# Side-chain replacements in a minibinder against UPF0102 protein XYCOK13_14870

The target is UPF0102 protein XYCOK13_14870 from Paenibacillaceae, possibly a single domain of it: MNSRRLGKKALGDAGERSAAAFLAARGYRLLEQNWRCRSGELDIIAEKGARLIFVEVRTRQSDRKGTAAESVDVRKQWKLRQLAQIYLQQSRRQEEQVQFDVLALMWNGSEWSIQHIEHAF

The starting design is a 64-residue minibinder: QDGLTPEEREEVLQALIARAKFVKRKIRSQPPGSEARRRYRRILRYAQQEYSEFEAELVRRAAQ

The predicted pose of the binder on its target:
């Protein structure tokens, strides 16, 4: 059985659905998916305990197995932090502690390999 | 690359200012020495650090 490659958009969409399911199964309450403002987009916003967690979802098709999750570059980190401030104001959650996580998902043609990096930046 | 227009930067600035004001009010509402007051002070320090880093980034970009 040959591995199936996904188109770029289909990979991203499926990866985000898988990421959301992964977090929900682990006790995260999902507040937003694909939250947008005029400045940009946040992939997943969730809460667990007394923390508000902004999750960046990274998806790729594996060109070899075991590929490690990539880090988010510093400029993207800065932008995500700014978008989070806008969300905090709009949702009136300014008193909550925030956390930034990465979910790295690899599609091998038949299943997802998921790495959850808590406190990624 | 960084993606923020002047209008978007102003929105972020106002959000940072509003958060600091809000958390300061929460601190004042808590008893001295309480764990809740200490928690809000940590959040305020984090918010003020974000403001400083935002300002520093804006200065750095203006110099380029």
């Amino acid at each position: 059985m040959n591995s199936r490659r996904l188109g770029k958009k289909a990979l991203g969409d499926a990866g985000e659905r898988s990421a959301a399911a992964f977090l929900a199964a682990r006790g995260y309450r999902l507040l937003e998916q694909n939250w947008r403002c005029r400045s940009g987009e946040l992939d997943i916003i969730a809460e667990k305990g007394a923390r508000l967690i902004f999750v960046e979802v990274r998806t790729r098709q594996s060109d070899r197995k075991g590929t490690a999750a990539e880090s988010v570059d510093v400029r993207k980190q800065w932008k995500l932090r700014q978008l989070a401030q806008i969300y905090l104001q709009q949702s009136r959650r300014q008193e909550e502690q925030v956390q930034f996580d990465v979910l790295a998902l690899m599609w091998n043609g038949s299943e997802w390999s998921i790495q959850h990096i808590e406190h990624a930046f | 690359q960084d993606g923020l227009t002047p209008e978007e930067r102003e929105e972020v600035l106002q959000a940072l200012i509003a958060r600091a004001k809000f958390v300061k009010r929460k601190i004042r509402s808590q008893p001295p020495g309480s764990e809740a007051r200490r928690r809000y002070r940590r959040i305020l320090r984090y918010a003020q650090q974000e403001y400083s880093e935002f300002e520093a980034e804006l200065v750095r970009r203006a110099a380029q």

The site centers on a target helix carrying W78, R81, Q82, Q85, I86, L88 and Q89. Beside it lie a loop containing R38 and S39, and another running from Q94 to Q97. The binder meets this surface mainly with two helices.

Every structure and binding outcome here is a computed prediction, and none has been measured. Each step modifies the best design so far, called the reference, and is compared with it.

## Step 1: A15Y

This replacement is predicted to impair binding severely. A15, in the binder's first helix, rests against target Q85 and Q89, and with tyrosine the complex can no longer be modelled reliably. A methyl group fits where helices approach closely, and there is probably no room for an aromatic ring.

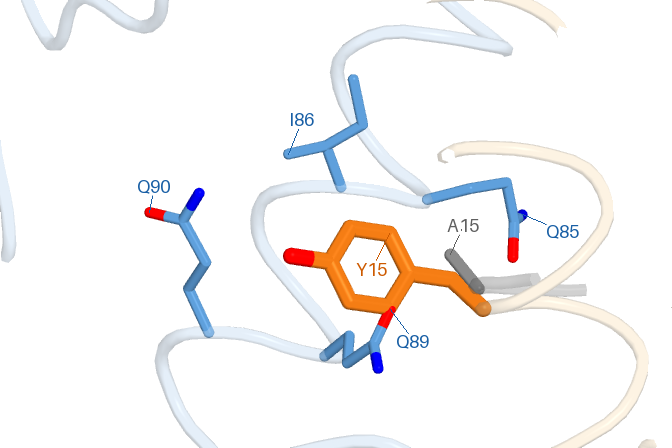
A15Y laid onto the reference pose, with the old side chain gray, the new one orange and target Q85, I86, Q89 and Q90 blue. In every panel, a dashed line is a polar contact in that particular model; the text goes by what most predictions agree on, which may be fewer bonds.

## Step 2: I43H

Predicted binding is sharply reduced. I43, in the binder's second helix, lies against target E95 and Q97, whereas the histidine variant has no dependable placement. Even polar residues offer nonpolar carbon to pack against, and a flat, polar ring may use that surface poorly.

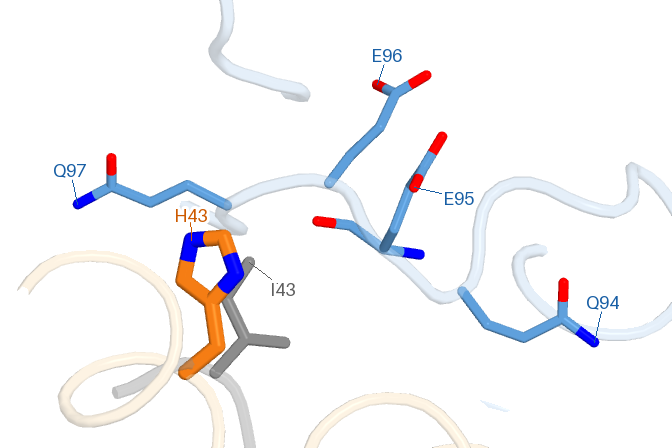
I43H with target Q94, E95, E96 and Q97.

## Step 3: E11W and R39T

Together these are predicted to destabilize the complex greatly. Binder E11 forms a salt bridge with target R38 and touches I86, while binder R39 hydrogen-bonds to the backbone of target A50. Tryptophan cannot supply the charge, and threonine has far less reach than arginine. The variant's pose is uncertain, and either replacement could be responsible.

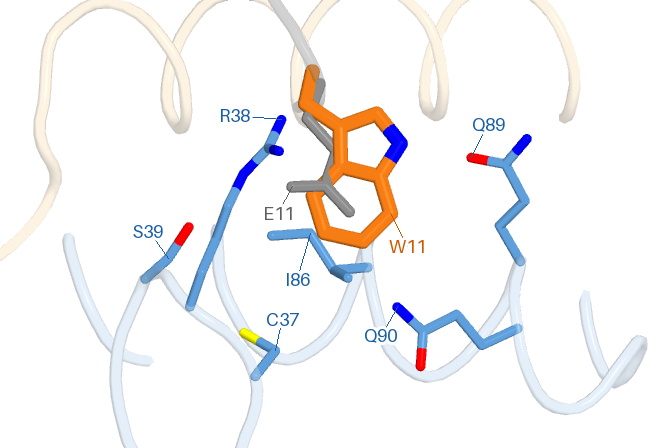
E11W laid onto the reference pose, near target R38, S39 and I86.

## Step 4: Q1Y and I43K

The pair is predicted to impair binding heavily. Binder Q1, at the chain's tip, has no consistent partner, while I43 sits on target E95 and Q97. Lysine might seem a match for E95, yet no reliable complex emerges. Losing the branched hydrocarbon is a plausible cause, though Q1Y cannot be excluded.

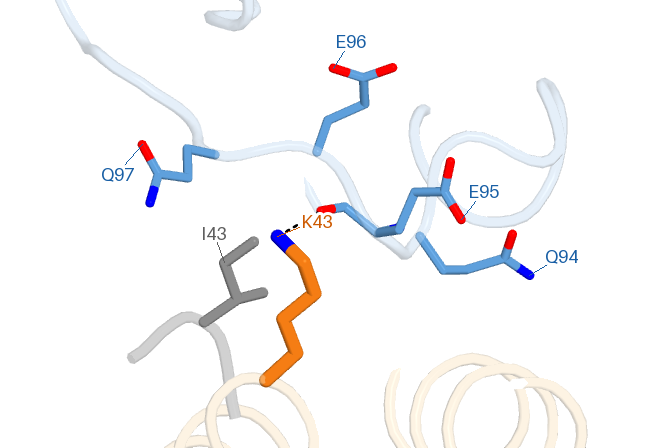
I43K beside the target loop from Q94 to Q97.

## Step 5: I43V

Predicted binding is improved, and this design becomes the reference. Valine keeps isoleucine's contacts with target E95 and Q97 while being one carbon smaller, which may let the loop settle more comfortably. The gain comes even though binder K26 loses its salt bridge to target E95 and binder Y40 its hydrogen bond to the same residue.

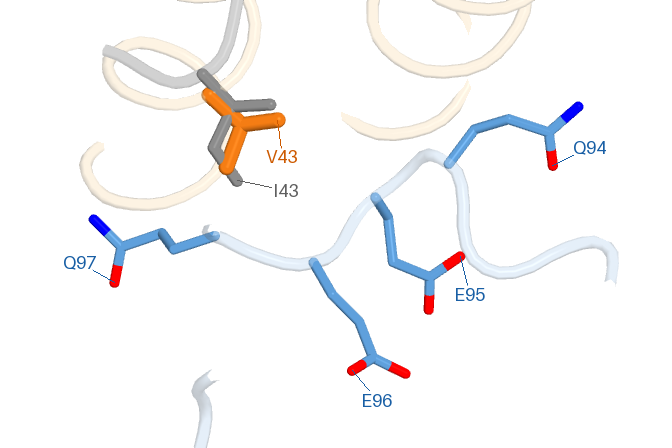
I43V against target E95 and Q97.

## Step 6: V43N

The replacement is predicted to destabilize the complex markedly. Asparagine still touches target Q97, but exchanges valine's packing on E95 for a hydrogen bond to its backbone. Elsewhere, binder K26 regains its salt bridge, E8 hydrogen-bonds to target S39, and R39 reaches target Q97.

These additions do not explain the decline. Taken with histidine and lysine, however, the result suggests that position 43 prefers a compact nonpolar group.

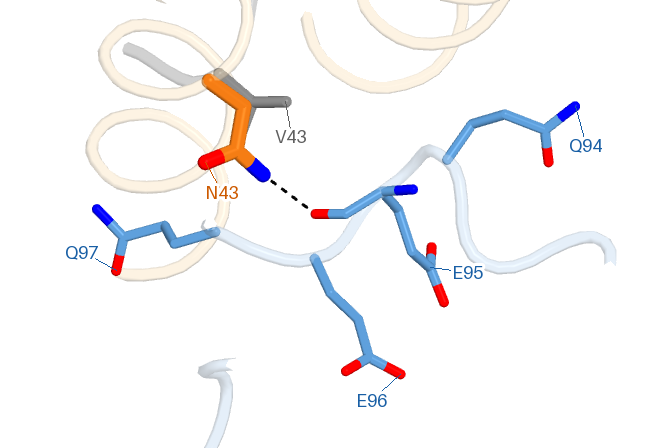
V43N with target E95, E96 and Q97.

## Step 7: E50K

Predicted binding is reduced. E50, in the binder's second helix, forms a salt bridge with target R81, and lysine puts a positive charge there instead, probably turning attraction into repulsion. Binder E8 gains hydrogen bonds to target R38 and S39, but binder D2, L4 and A15 lose interactions with target R75, K79 and Q89, respectively.

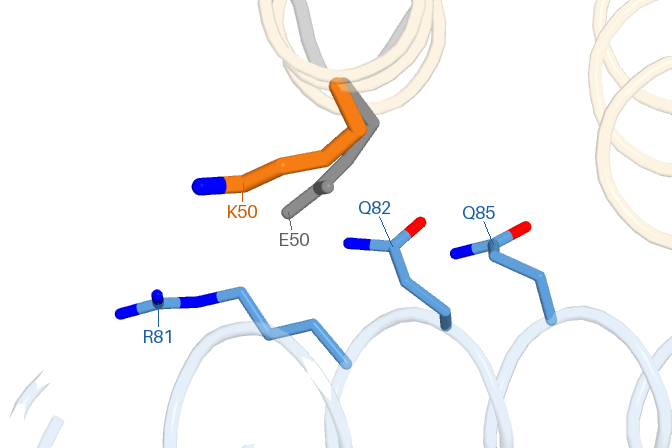
E50K near target R81, Q82 and Q85.

## Step 8: R19K

This change is predicted to impair binding drastically. R19, in the binder's first helix, lies against target L88 and Q94 and hydrogen-bonds to the backbone of Q94 and E96. With lysine, the binder's position becomes uncertain. Since the charge is preserved, the site likely depends on arginine's reach and its broad guanidinium group, which can bridge backbone carbonyls.

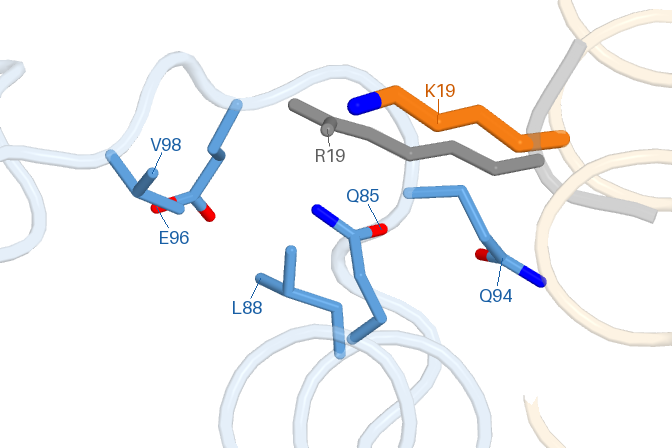
R19K with target L88, Q94 and E96.

## Step 9: E8R and A18K

Predicted binding is greatly reduced. Both positions are in the binder's first helix. E8 touches target S39, and arginine adds a hydrogen bond there and reaches I86. A18 only grazes target Q89, whereas lysine lies against it.

Binder Y46 also gains contact with target V98, but L4 leaves target K79 and A15 loses its backbone hydrogen bond to target Q89. Added positive charge near target R38 may be unfavorable, though the two replacements cannot be separated.

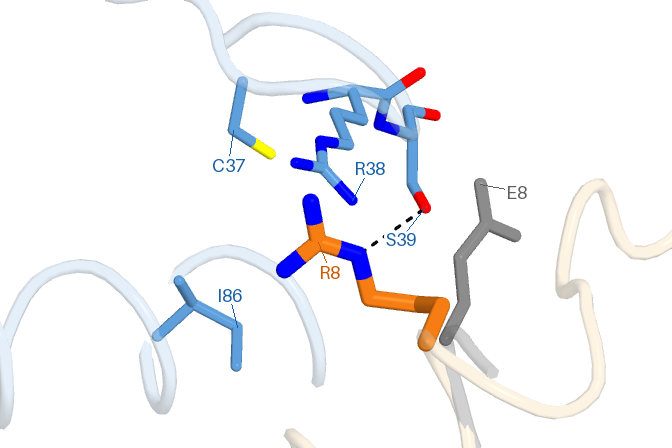
E8R beside target R38, S39 and I86.

## Step 10: F22V

This replacement is predicted to stabilize the complex, and it joins V43 in the reference. F22, in the binder's first helix, spans target Q94 and E95, while valine touches only Q94. Binder Y46 now meets target V98, and A15 gives up its backbone hydrogen bond to target Q89. As at position 43, less bulk may help the binder seat against this loop.

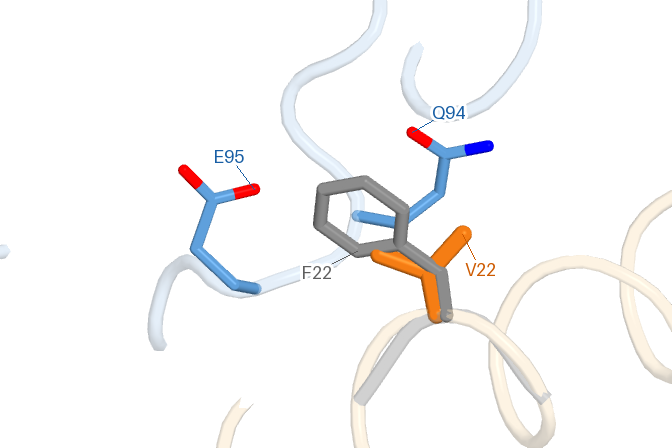
F22V next to target Q94 and E95.

## Step 11: D2I

Predicted binding is essentially unchanged, so the reference stays. D2, in the binder's N-terminal loop, forms a salt bridge with target R75. Isoleucine keeps the contact without the charge, suggesting that this peripheral ion pair contributes little.

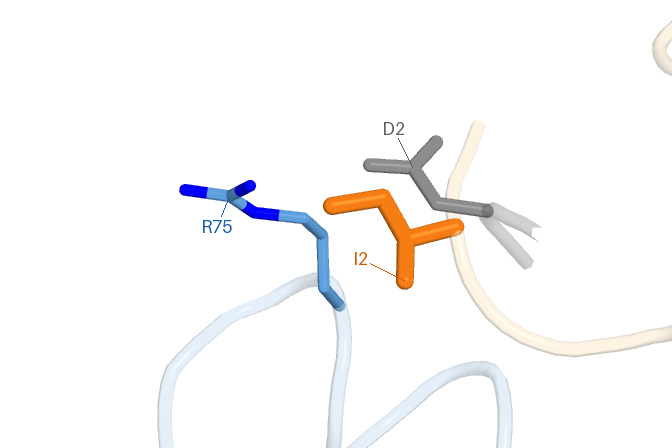
D2I beside target R75.

## Step 12: Q1R

The complex is predicted to be about as stable as before. Binder Q1 merely brushes target R75. Arginine hydrogen-bonds to the backbone of target R38 but also approaches the positive K79. These effects may cancel, or both may be weak at a flexible chain end.

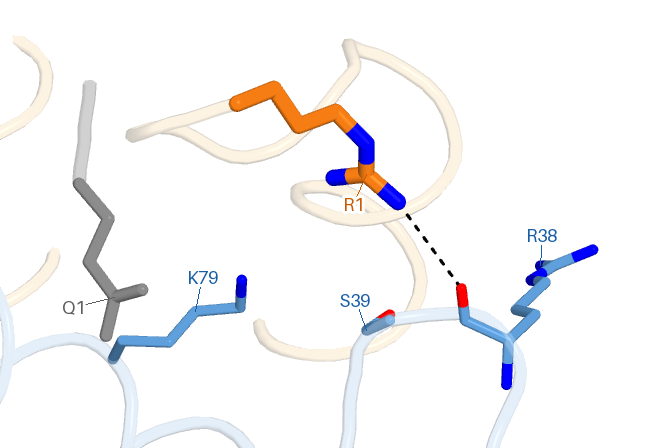
Q1R with target R38, S39 and K79, the old binder laid onto the new pose.

## Step 13: Q14R

Predicted binding stays about level. Position 14, in the binder's first helix, skims target Q89 with either side chain, so the new charge finds little to engage. Binder Y46 loses contact with target V98 at no evident cost.

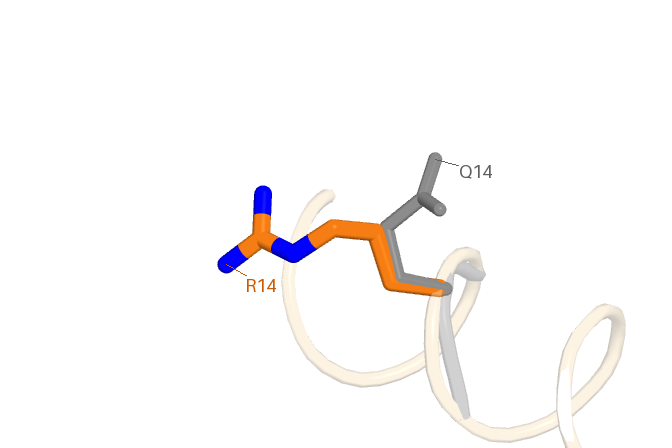
Q14R, with no target residue close enough to be drawn.

## Step 14: E57R

This charge reversal leaves predicted binding about the same. Glutamate and arginine both lie against target W78 from the binder's second helix, and binder E8 gains contact with target R38. The ring probably benefits from a long side chain, whichever charge sits at its tip.

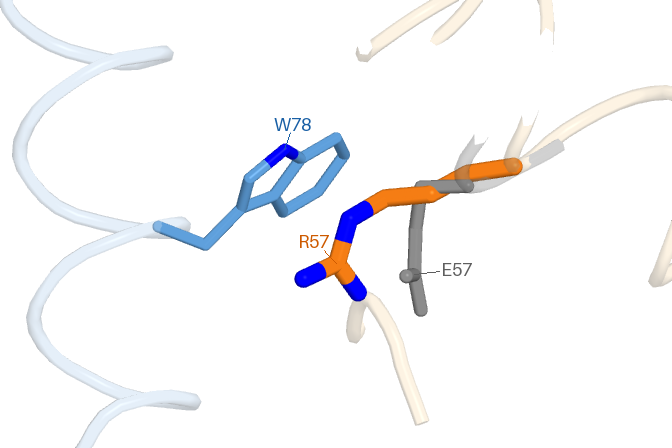
E57R against target W78.

## Step 15: D2L

Again, predicted binding is practically unchanged. Leucine gives up binder D2's packing and salt bridge with target R75 and only grazes K79. Even the contact with R75 therefore seems dispensable.

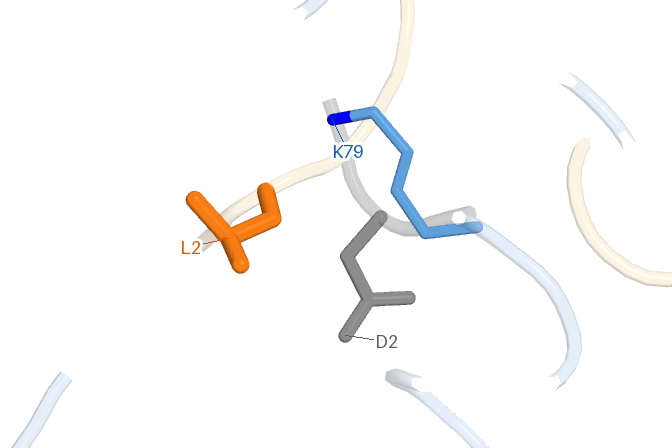
D2L near target K79, the old binder laid onto the new pose.

## Step 16: D2E

The replacement is predicted to neither improve nor impair binding appreciably. Glutamate preserves binder D2's packing and salt bridge with target R75, and its extra length brings no evident advantage.

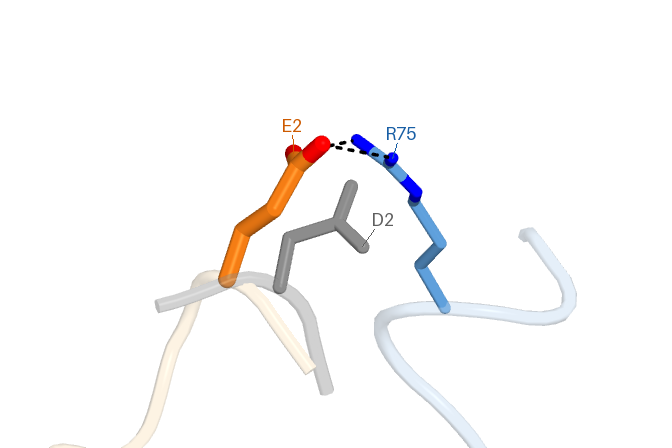
D2E with target R75.

## Step 17: R42M

Predicted binding holds roughly steady. Binder R42, in the second helix, is at the fringe of target Q97, as is methionine, so neither charge nor hydrophobicity seems to matter much here. Binder Y46 again leaves target V98. None of the replacements since F22V is carried forward.

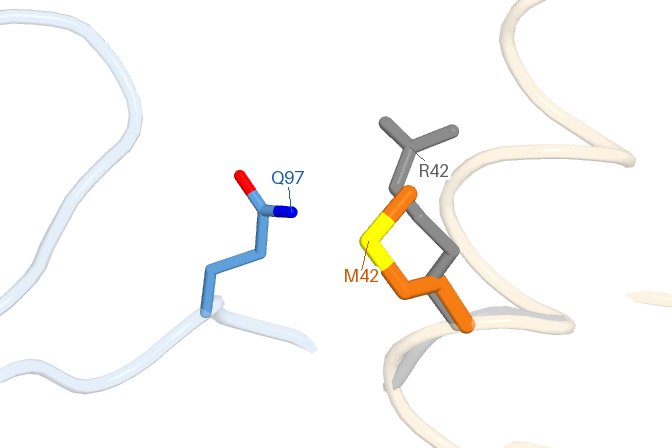
R42M near target Q97.

## Step 18: L16H and A20I

Together these are predicted to improve binding, and both are kept. L16, in the binder's first helix, rests on target Q85. Histidine retains that contact and adds a hydrogen bond to Q82, a sensible match for a glutamine-rich surface. Binder E53 loses its salt bridge with target R81.

Position 20 has no lasting target contact as alanine or isoleucine, but it could influence the binder's own packing. Neither replacement can be credited alone.

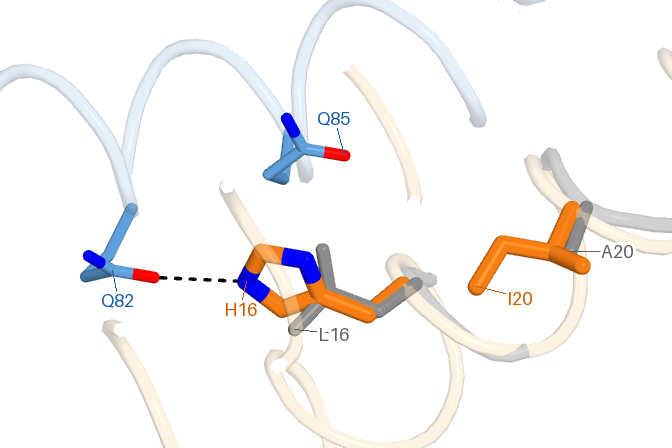
L16H with target Q82 and Q85, in the variant that also carries A20I.

## What this target wants from a binder

The best design carries L16H, A20I, F22V and I43V, and its predicted binding is greatly improved over the start, with a confidently modelled interface: QDGLTPEEREEVLQAHIARIKVVKRKIRSQPPGSEARRRYRRVLRYAQQEYSEFEAELVRRAAQ

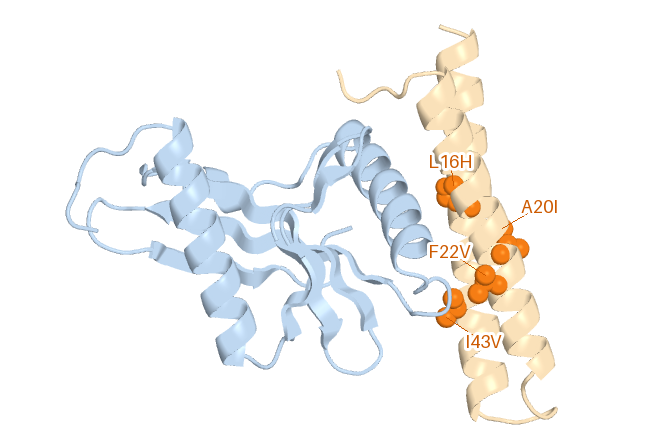
The final complex, with the target pale blue, the binder pale orange and side chains that differ from the start as orange spheres.

At the target's Q94–Q97 loop, the predictions favor arginine at binder position 19 for backbone hydrogen bonds, with compact nonpolar side chains at 22 and 43. Valine does best among those tried at both.

Along the target helix, they favor a small residue at binder position 15 and an acidic one at 50, facing R81. Histidine at 16, bonding to target Q82, is supported in combination with I20. Binder E8 and E11 are worth retaining near target R38 and S39, though each was replaced only as part of a pair. Binder L4, F54 and L58 cover target W78, and V12 rests on Q82 and I86, but these positions are untested.

Binder positions 1, 2, 14, 42 and 57 tolerate the single replacements tried. The predictions argue against a bulky ring at 15, lysine at 19 or 50, and polar side chains at 43, even one that adds a hydrogen bond.